Editing a nanobody against a DUF2017 protein

The target is a DUF2017 domain-containing protein from Ereboglobus: MSRIEITLSLKIVAPLLDLLKATADELKTQLAVQLHPPANGDDAEMDEMWRDSLLSTQNEGVGVLLALFDGNFFETGVVTINAAESMQIIRACTALRLQMRLRQLADIPDETLEQGIGDFDALQPAARRALMAYMFLATLQELIIRHFEP

The starting nanobody, numbered sequentially along its chain, is: QVQLVESGGGLVQAGGSLRLSCAASGFNPISAEMGWYRQAPGKEREFVAAIIWILGITYYADSVKGRFTISRDNAKNTVYLQMNSLKPEDTAVYYCAVRPSSVVRMGRGYLYWGQGTQVTVSS

Computed backbone of the complex, before any changes:
């Protein structure tokens, strides 16, 4: 298959989009994955060009992800993911999830994030919303991987 | 331990409807994916529909889109498959399945299966 259609609950997903957009705004000037430039001596201009290229790639992918939530999504709850965009969307989800771990989810131990939350309702409201967004992005990644990796 | 109990199968005429139920226990549903697979005689088990429990995200095999609807009841820990406009090729044993997953690694859990319920669609 060259594309998938996923039906989302507008009631659950639409409130998460503000956090996704705010996180994307943070990523306009910040790499989610900290990478060190290749060892190239004292070439600060090359290092800056390298970082700018990585930022451009990251944020192009975040734009593709956010574009899924168009007028059709707000009318029907349906998003469509094309095979050509699948890896960009997976990487964008990773970038947003990493940024959320640094911000809203910073106080939740990695072990808890990996095993699932035993007491979801005990979390502060901001942490609950961030965890929902985090889970949503992880779900999109899994659905893409499962669908396009037979 | 994970337990899945299906019900609602039976014999129905083509064009008719059935509603399958799957009562679930023994896992945390928050990050779980639950769904339905089916296996016709002599064929491999195939995906039908799934729901990501807490997010309410649903998706379907192309062969059932528009005819089948998956849903959940949080109070009963139960997943339903509403099957409309049934065709003879929908005849199969239908299995409830769950993929429990961590929040960080959603989709990495093992699938657990129910015992299956027979659906037979006569022409």
């Amino acid at each position: 298959m060259s594309r998938i259609e996923i039906t989302l609950s507008l009631k659950i997903v639409a409130p998460l989009l503000d956090l996704l957009k705010a996180t994307a705004d943070e990523l306009k000037t910040q790499l989610a994955v900290q990478l060190h430039p290749p060892a190239n001596g004292d070439d600060a201009e090359m290092d800056e060009m390298w970082r700018d290229s990585l930022l451009s790639t990251q944020n192009e992918g975040v734009g593709v992800l956010l574009a899924l939530f168009d007028g059709n999504f707000f009318e029907t709850g349906v998003v469509t993911i094309n095979a050509a965009e699948s890896m960009q969307i997976i990487r964008a989800c990773t970038a947003l999830r990493l940024q959320m771990r640094l911000r809203q989810l910073a106080d939740i131990p990695d072990e808890t994030l990996e095993q699932g939350i035993g007491d979801f309702d005990a979390l502060q409201p901001a942490a609950r919303r961030a965890l929902m967004a985090y889970m949503f992005l992880a779900t999109l990644q899994e659905l893409i991987i499962r669908h396009f990796e037979p | 331990q994970v337990q899945l109990v299906e019900s609602g199968g039976g014999l129905v005429q083509a064009g008719g409807s059935l509603r399958l139920s799957c009562a679930a226990s023994g896992f945390n549903p928050i990050s779980a994916e639950m769904g339905w697979y089916r296996q016709a005689p002599g064929k491999e088990r195939e995906f039908v529909a799934a729901i990501i429990w807490i997010l309410g995200i649903t998706y379907y095999a192309d062969s059932v889109k528009g005819r089948f609807t998956i849903s959940r009841d949080n109070a009963k820990n139960t997943v339903y498959l509403q099957m409309n406009s049934l065709k003879p090729e929908d005849t199969a044993v239908y299995y409830c399945a769950v993929r429990p997953s961590s929040v960080v690694r959603m989709g990495r859990g093992y699938l657990y299966w129910g015992q299956g319920t027979q659906v037979t669609v006569s022409s």

All structures and binding effects here are computer predictions rather than measurements.

1. The first candidate changes Ser31 to Ala in CDR1 and Val103 to Phe in CDR3. Ser31 grazes target Met135, while Val103 rests against Tyr134 and Met135. The pair is predicted to leave the binder about as able to bind, so the starting design remains the reference. Both new residues meet Met135, and Phe103 trades target Tyr134 for Gly116, Ile117 and Leu131, apparently an even exchange.

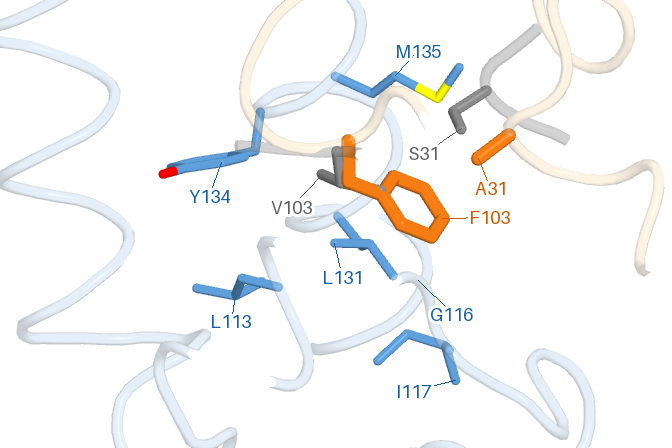
Ser31 to Ala and Val103 to Phe (old side chains gray, new orange) near target Ile117, Tyr134 and Met135 (blue). Here and below, any dashes link polar atoms that lie close in one sampled model; some don't hold up in repeat predictions, and the text doesn't count them.

2. Arg99 to Trp replaces a CDR3 charge lying near the target's equally positive Arg146. I read the prediction as a loss for binding. The tryptophan cannot be placed reliably, leaving the cause unclear.

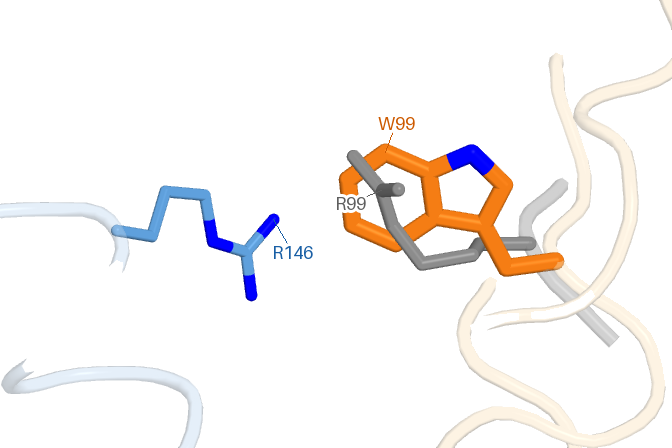
Arg99 to Trp, with target Arg146.

3. Tyr59 to Asn edits a CDR2 residue that leans on target Leu143 and hydrogen-bonds to Arg146. Relative to the reference, this makes a far poorer predicted binder. Asparagine's position is uncertain, but it is probably too short and polar to take over the ring's work.

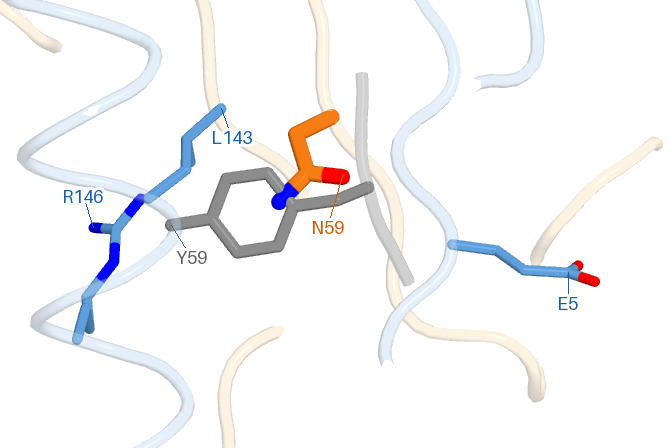
Tyr59 to Asn, with target Leu143 and Arg146.

4. Arg99 to Glu reverses the charge beside target Arg146. On this prediction, binding would be weaker. Opposite charges might be expected to attract, but no dependable placement emerges to explain the result.

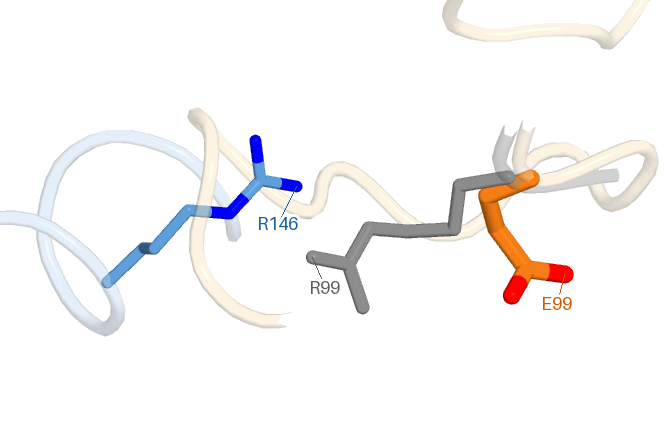
Arg99 to Glu, overlaid on the reference pose, with target Arg146.

5. Gly56 to Glu and Ile57 to Met come together in CDR2. Gly56 skims target Thr7, Ser9 and Ile12, while Ile57 touches Leu8, Phe136 and Thr139. Computed affinity is higher, and this candidate becomes the reference. Glu56 settles against target Ile12, and Met57 adds Ile6, Leu140 and Leu143. The longer, flexible methionine probably fills this hydrophobic patch better, though the edits are not separated here.

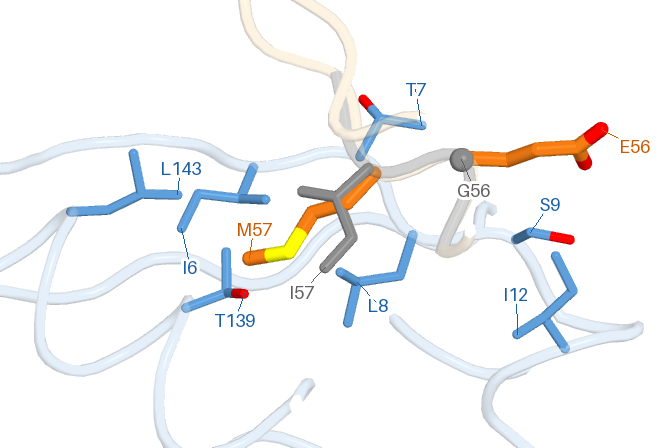
Gly56 to Glu and Ile57 to Met, with target Ile6, Leu8, Ile12 and Leu143.

6. Thr58 to Gln accompanies Met106 to Tyr. Thr58 shares a backbone hydrogen bond with target Thr7, and Met106 brushes Glu142. The variant is expected to bind about equally well, and the reference stays. The backbone bond survives, while Tyr106 hydrogen-bonds to target Arg97 and Gln141 and touches Ile145. The new bonds may only repay the cost of displacing water.

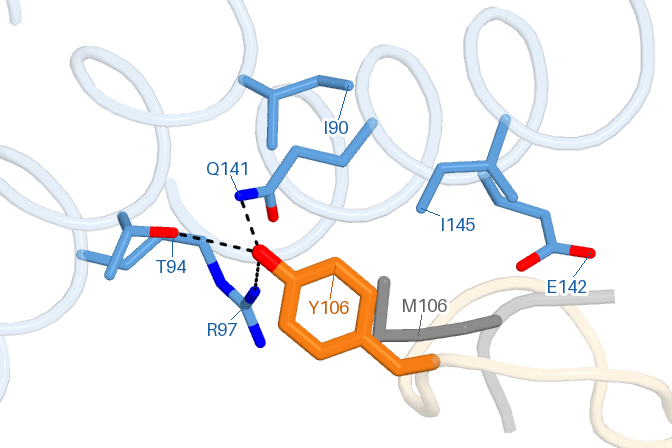
Met106 to Tyr, with target Arg97, Gln141 and Ile145.

7. Glu56 to Arg flips the charge of the residue resting on target Ile12. As I see it, this is a predicted loss for binding. Arginine still reaches Ile12, but the binder's Met57 loses target Leu140 and Leu143, suggesting that the edit unsettles its neighbor.

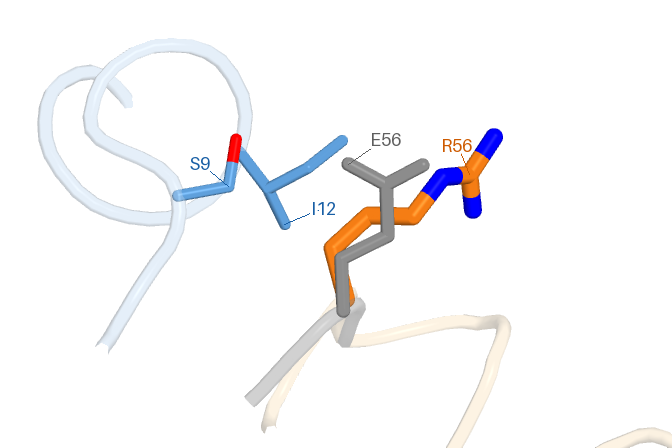
Glu56 to Arg, with target Ser9 and Ile12.

8. Ile54 to Val and Leu55 to Ile reshape CDR2, where Ile54 contacts target Phe120, Met132 and Met135, and Leu55 contacts Phe136. Against the reference, the modelled binder is poorer. Ile55 adds target Ile12 and Thr139, but Val54 misses Phe120 and Met57 loses Leu143. Those losses may outweigh the gains.

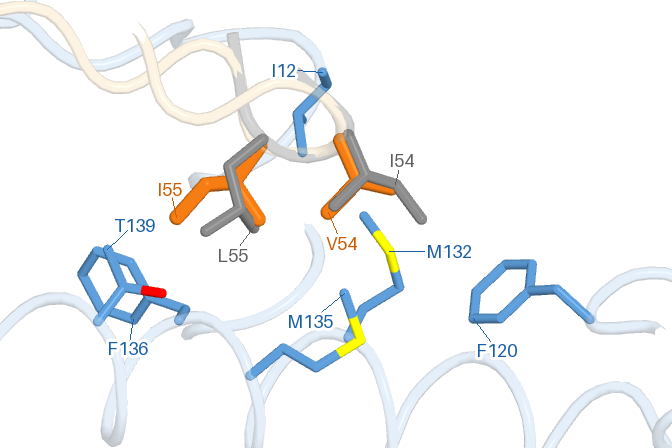
Ile54 to Val and Leu55 to Ile, with target Ile12, Phe120 and Phe136.

9. Arg99 to Asp puts a short acid in place of the charge near target Arg146. The prediction is for weaker binding. Aspartate finds no lasting target contact. Since aromatic and acidic replacements both fall short, arginine may help shape CDR3, though the contacts do not show this.

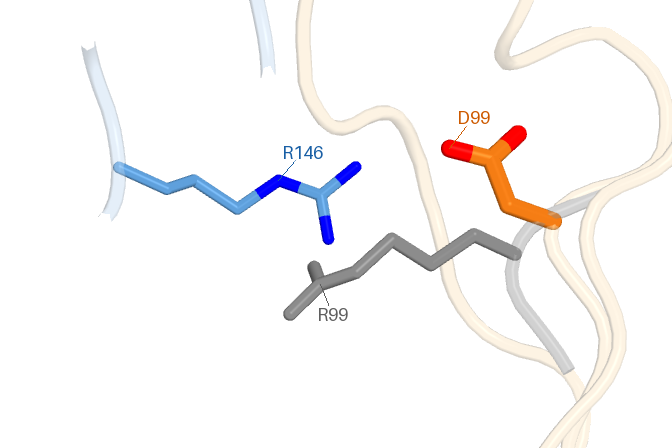
Arg99 to Asp, with target Arg146.

10. Val104 to Ile and Arg108 to Gln both lie in CDR3. Val104 touches target Glu114, while Arg108 has no consistent partner. Predicted affinity rises, making this the new reference. Ile104 covers target Leu113 as well as Glu114, and Gln108 grazes Glu142. Either the fuller packing or the removed charge could be responsible.

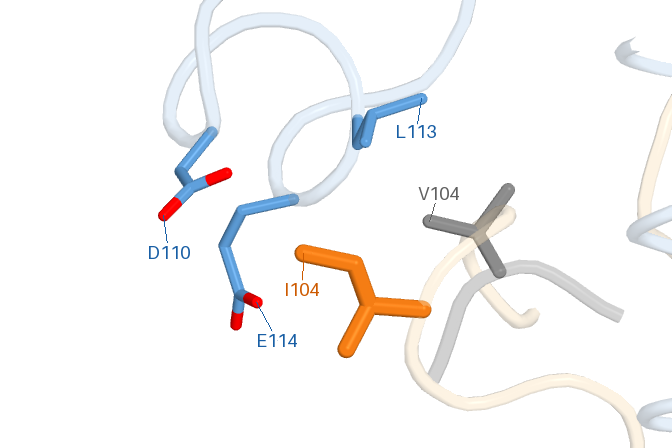
Val104 to Ile, with the old binder overlaid on the new pose, near target Leu113 and Glu114.

11. Ser102 to Asn comes with Gly107 to Ser. Ser102 sits against target Glu114 and hydrogen-bonds to its backbone, while Gly107 skims Glu142 and Arg146. The pair is predicted to leave the binder less able to bind. Asn102 keeps the bond and adds target Gln115, but Ser107 holds no stable contact. The loop may need small residues at one or both positions.

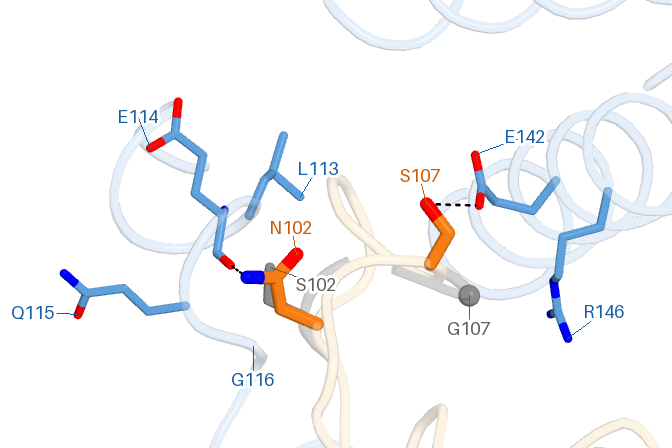
Ser102 to Asn and Gly107 to Ser, with target Glu114, Gln115 and Glu142.

12. Ser102 to Arg changes that same partner of target Glu114, this time alone. I read this prediction as a large loss for binding. Arg102 lies against target Glu142 instead, and the hydrogen bond disappears. Arginine is probably too long for serine's niche.

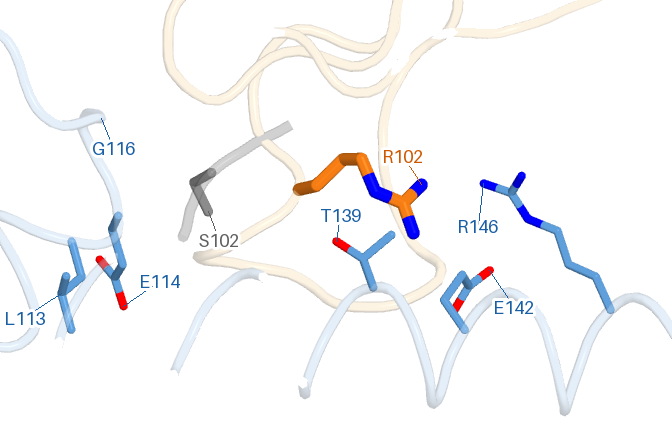
Ser102 to Arg, with target Glu114 and Glu142.

13. Ile54 to Thr is paired with Ile104 to Phe. The first isoleucine touches target Phe120, Met132 and Met135, and the second Leu113 and Glu114. Compared with the reference, the computed result is a poorer binder. Thr54 loses Phe120, while Phe104 moves to target Gly116, Leu131 and Met135. Either the shrinkage at 54 or the bulk at 104 could account for it.

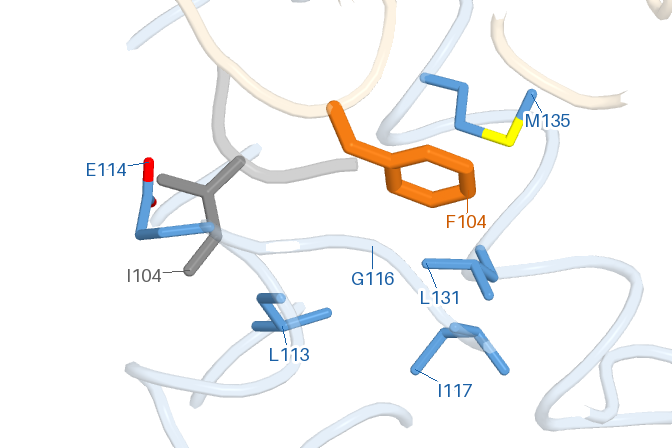
Ile104 to Phe, with the old binder overlaid on the new pose, near target Leu113, Leu131 and Met135.

14. Tyr59 to Val swaps out the ring that meets target Leu143 and bonds to Arg146. On this prediction, binding would weaken. Valine keeps Leu143 but cannot make the hydrogen bond. That remaining hydrophobic contact may be why it costs less than asparagine.

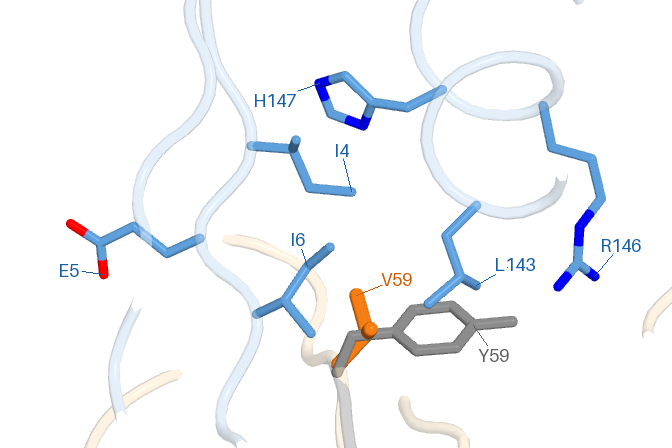
Tyr59 to Val, with target Leu143 and Arg146.

15. Ile54 to Arg brings a charge to the position touching target Phe120, Met132 and Met135. Modelled affinity is lower than the reference's. Arginine keeps those partners and even forms a salt bridge with target Asp121, but this probably fails to offset the cost of a charge in oily surroundings.

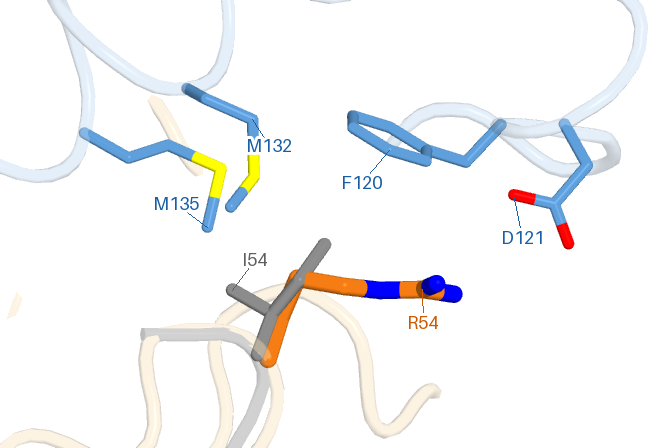
Ile54 to Arg, with target Phe120, Asp121, Met132 and Met135.

16. Met57 to Ile restores the starting residue where methionine contacts target Ile6, Leu8, Phe136, Thr139 and Leu140. The variant is expected to be less able to bind. Isoleucine loses Ile6 and Leu140. With the binder's Glu56 still present, this isolates position 57 and suggests that methionine's reach matters.

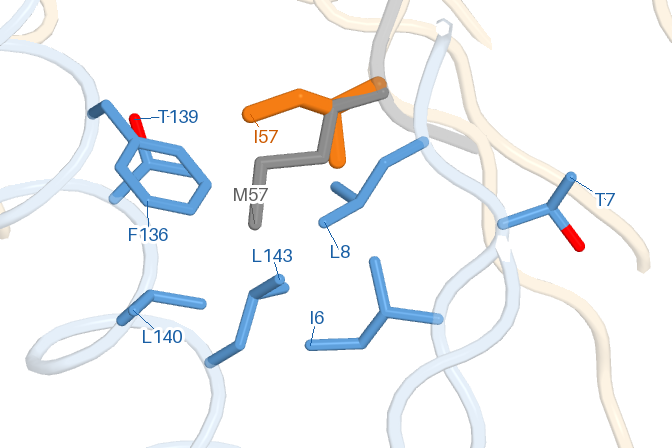
Met57 to Ile, with target Ile6, Leu8 and Leu140.

17. Pro100 to Ile alters a CDR3 residue with no regular target contact. To my eye, this is a predicted gain for binding, and the candidate becomes the reference. Ile100 also stays off the target, but the binder's Ile30 now meets target Ile117. Removing proline's backbone constraint may let the loops settle differently.

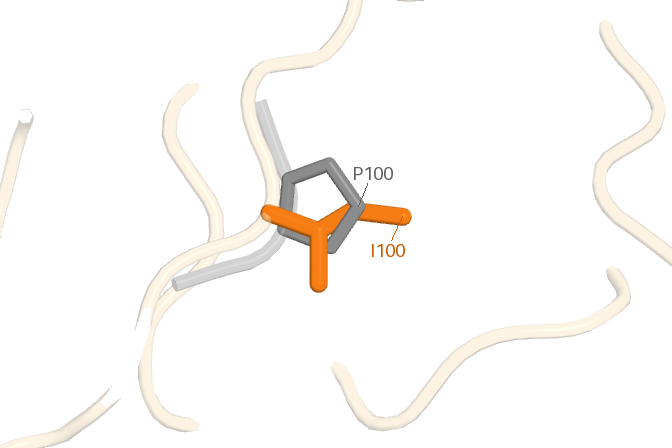
Pro100 to Ile, with no target residue near enough to draw.

18. Ile54 to Asp and Leu55 to Tyr edit the residues that between them cover target Phe120, Met132, Met135 and Phe136. Relative to the reference, the predicted binder is much poorer. Tyr55 makes new contacts, including hydrogen bonds to the backbone of target Met132 and Phe136, but Asp54 abandons its patch and only grazes Ile12. The acid is the likelier cause, although tyrosine's bulk may contribute.

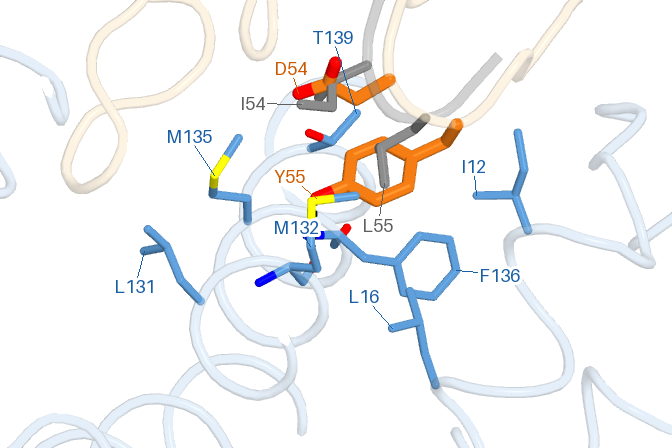
Ile54 to Asp and Leu55 to Tyr, with target Ile12, Met132 and Phe136.

The best design is candidate 17, which carries Gly56 to Glu, Ile57 to Met, Pro100 to Ile, Val104 to Ile and Arg108 to Gln. It has a confidently modelled interface and is predicted to bind far better than the start.

Its sequence is: QVQLVESGGGLVQAGGSLRLSCAASGFNPISAEMGWYRQAPGKEREFVAAIIWILEMTYYADSVKGRFTISRDNAKNTVYLQMNSLKPEDTAVYYCAVRISSVIRMGQGYLYWGQGTQVTVSS

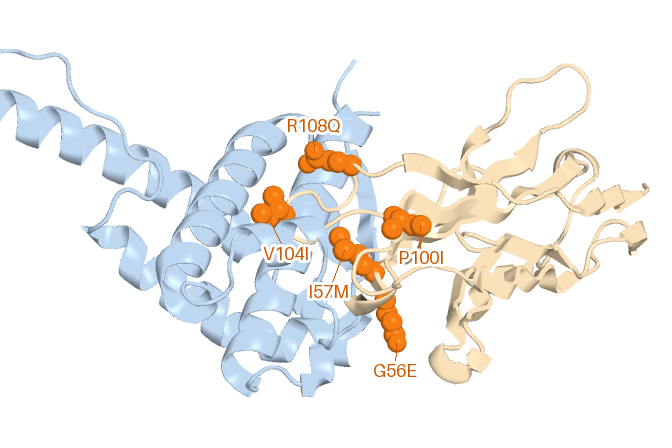
The final complex, with the target pale blue, the binder pale orange and the changed side chains as orange spheres.

The predictions favor a binder whose CDR2 covers the target's hydrophobic helical surface. That means isoleucine at 54 against target Phe120, Met132 and Met135, methionine at 57 reaching Ile6 and Leu140, and tyrosine at 59 serving both Leu143 and Arg146. Glutamate is preferred to arginine at 56, while 58 bonds through its backbone and appears more tolerant. In CDR3, they favor arginine at 99 despite the nearby like charge, isoleucine over proline at 100, and a small serine at 102 with an aliphatic residue at 104, beside target Leu113 and Glu114. They argue against charging or shortening 54, removing the ring at 59 or putting a long side chain at 102, and against trading a good hydrophobic fit for an extra hydrogen bond or salt bridge.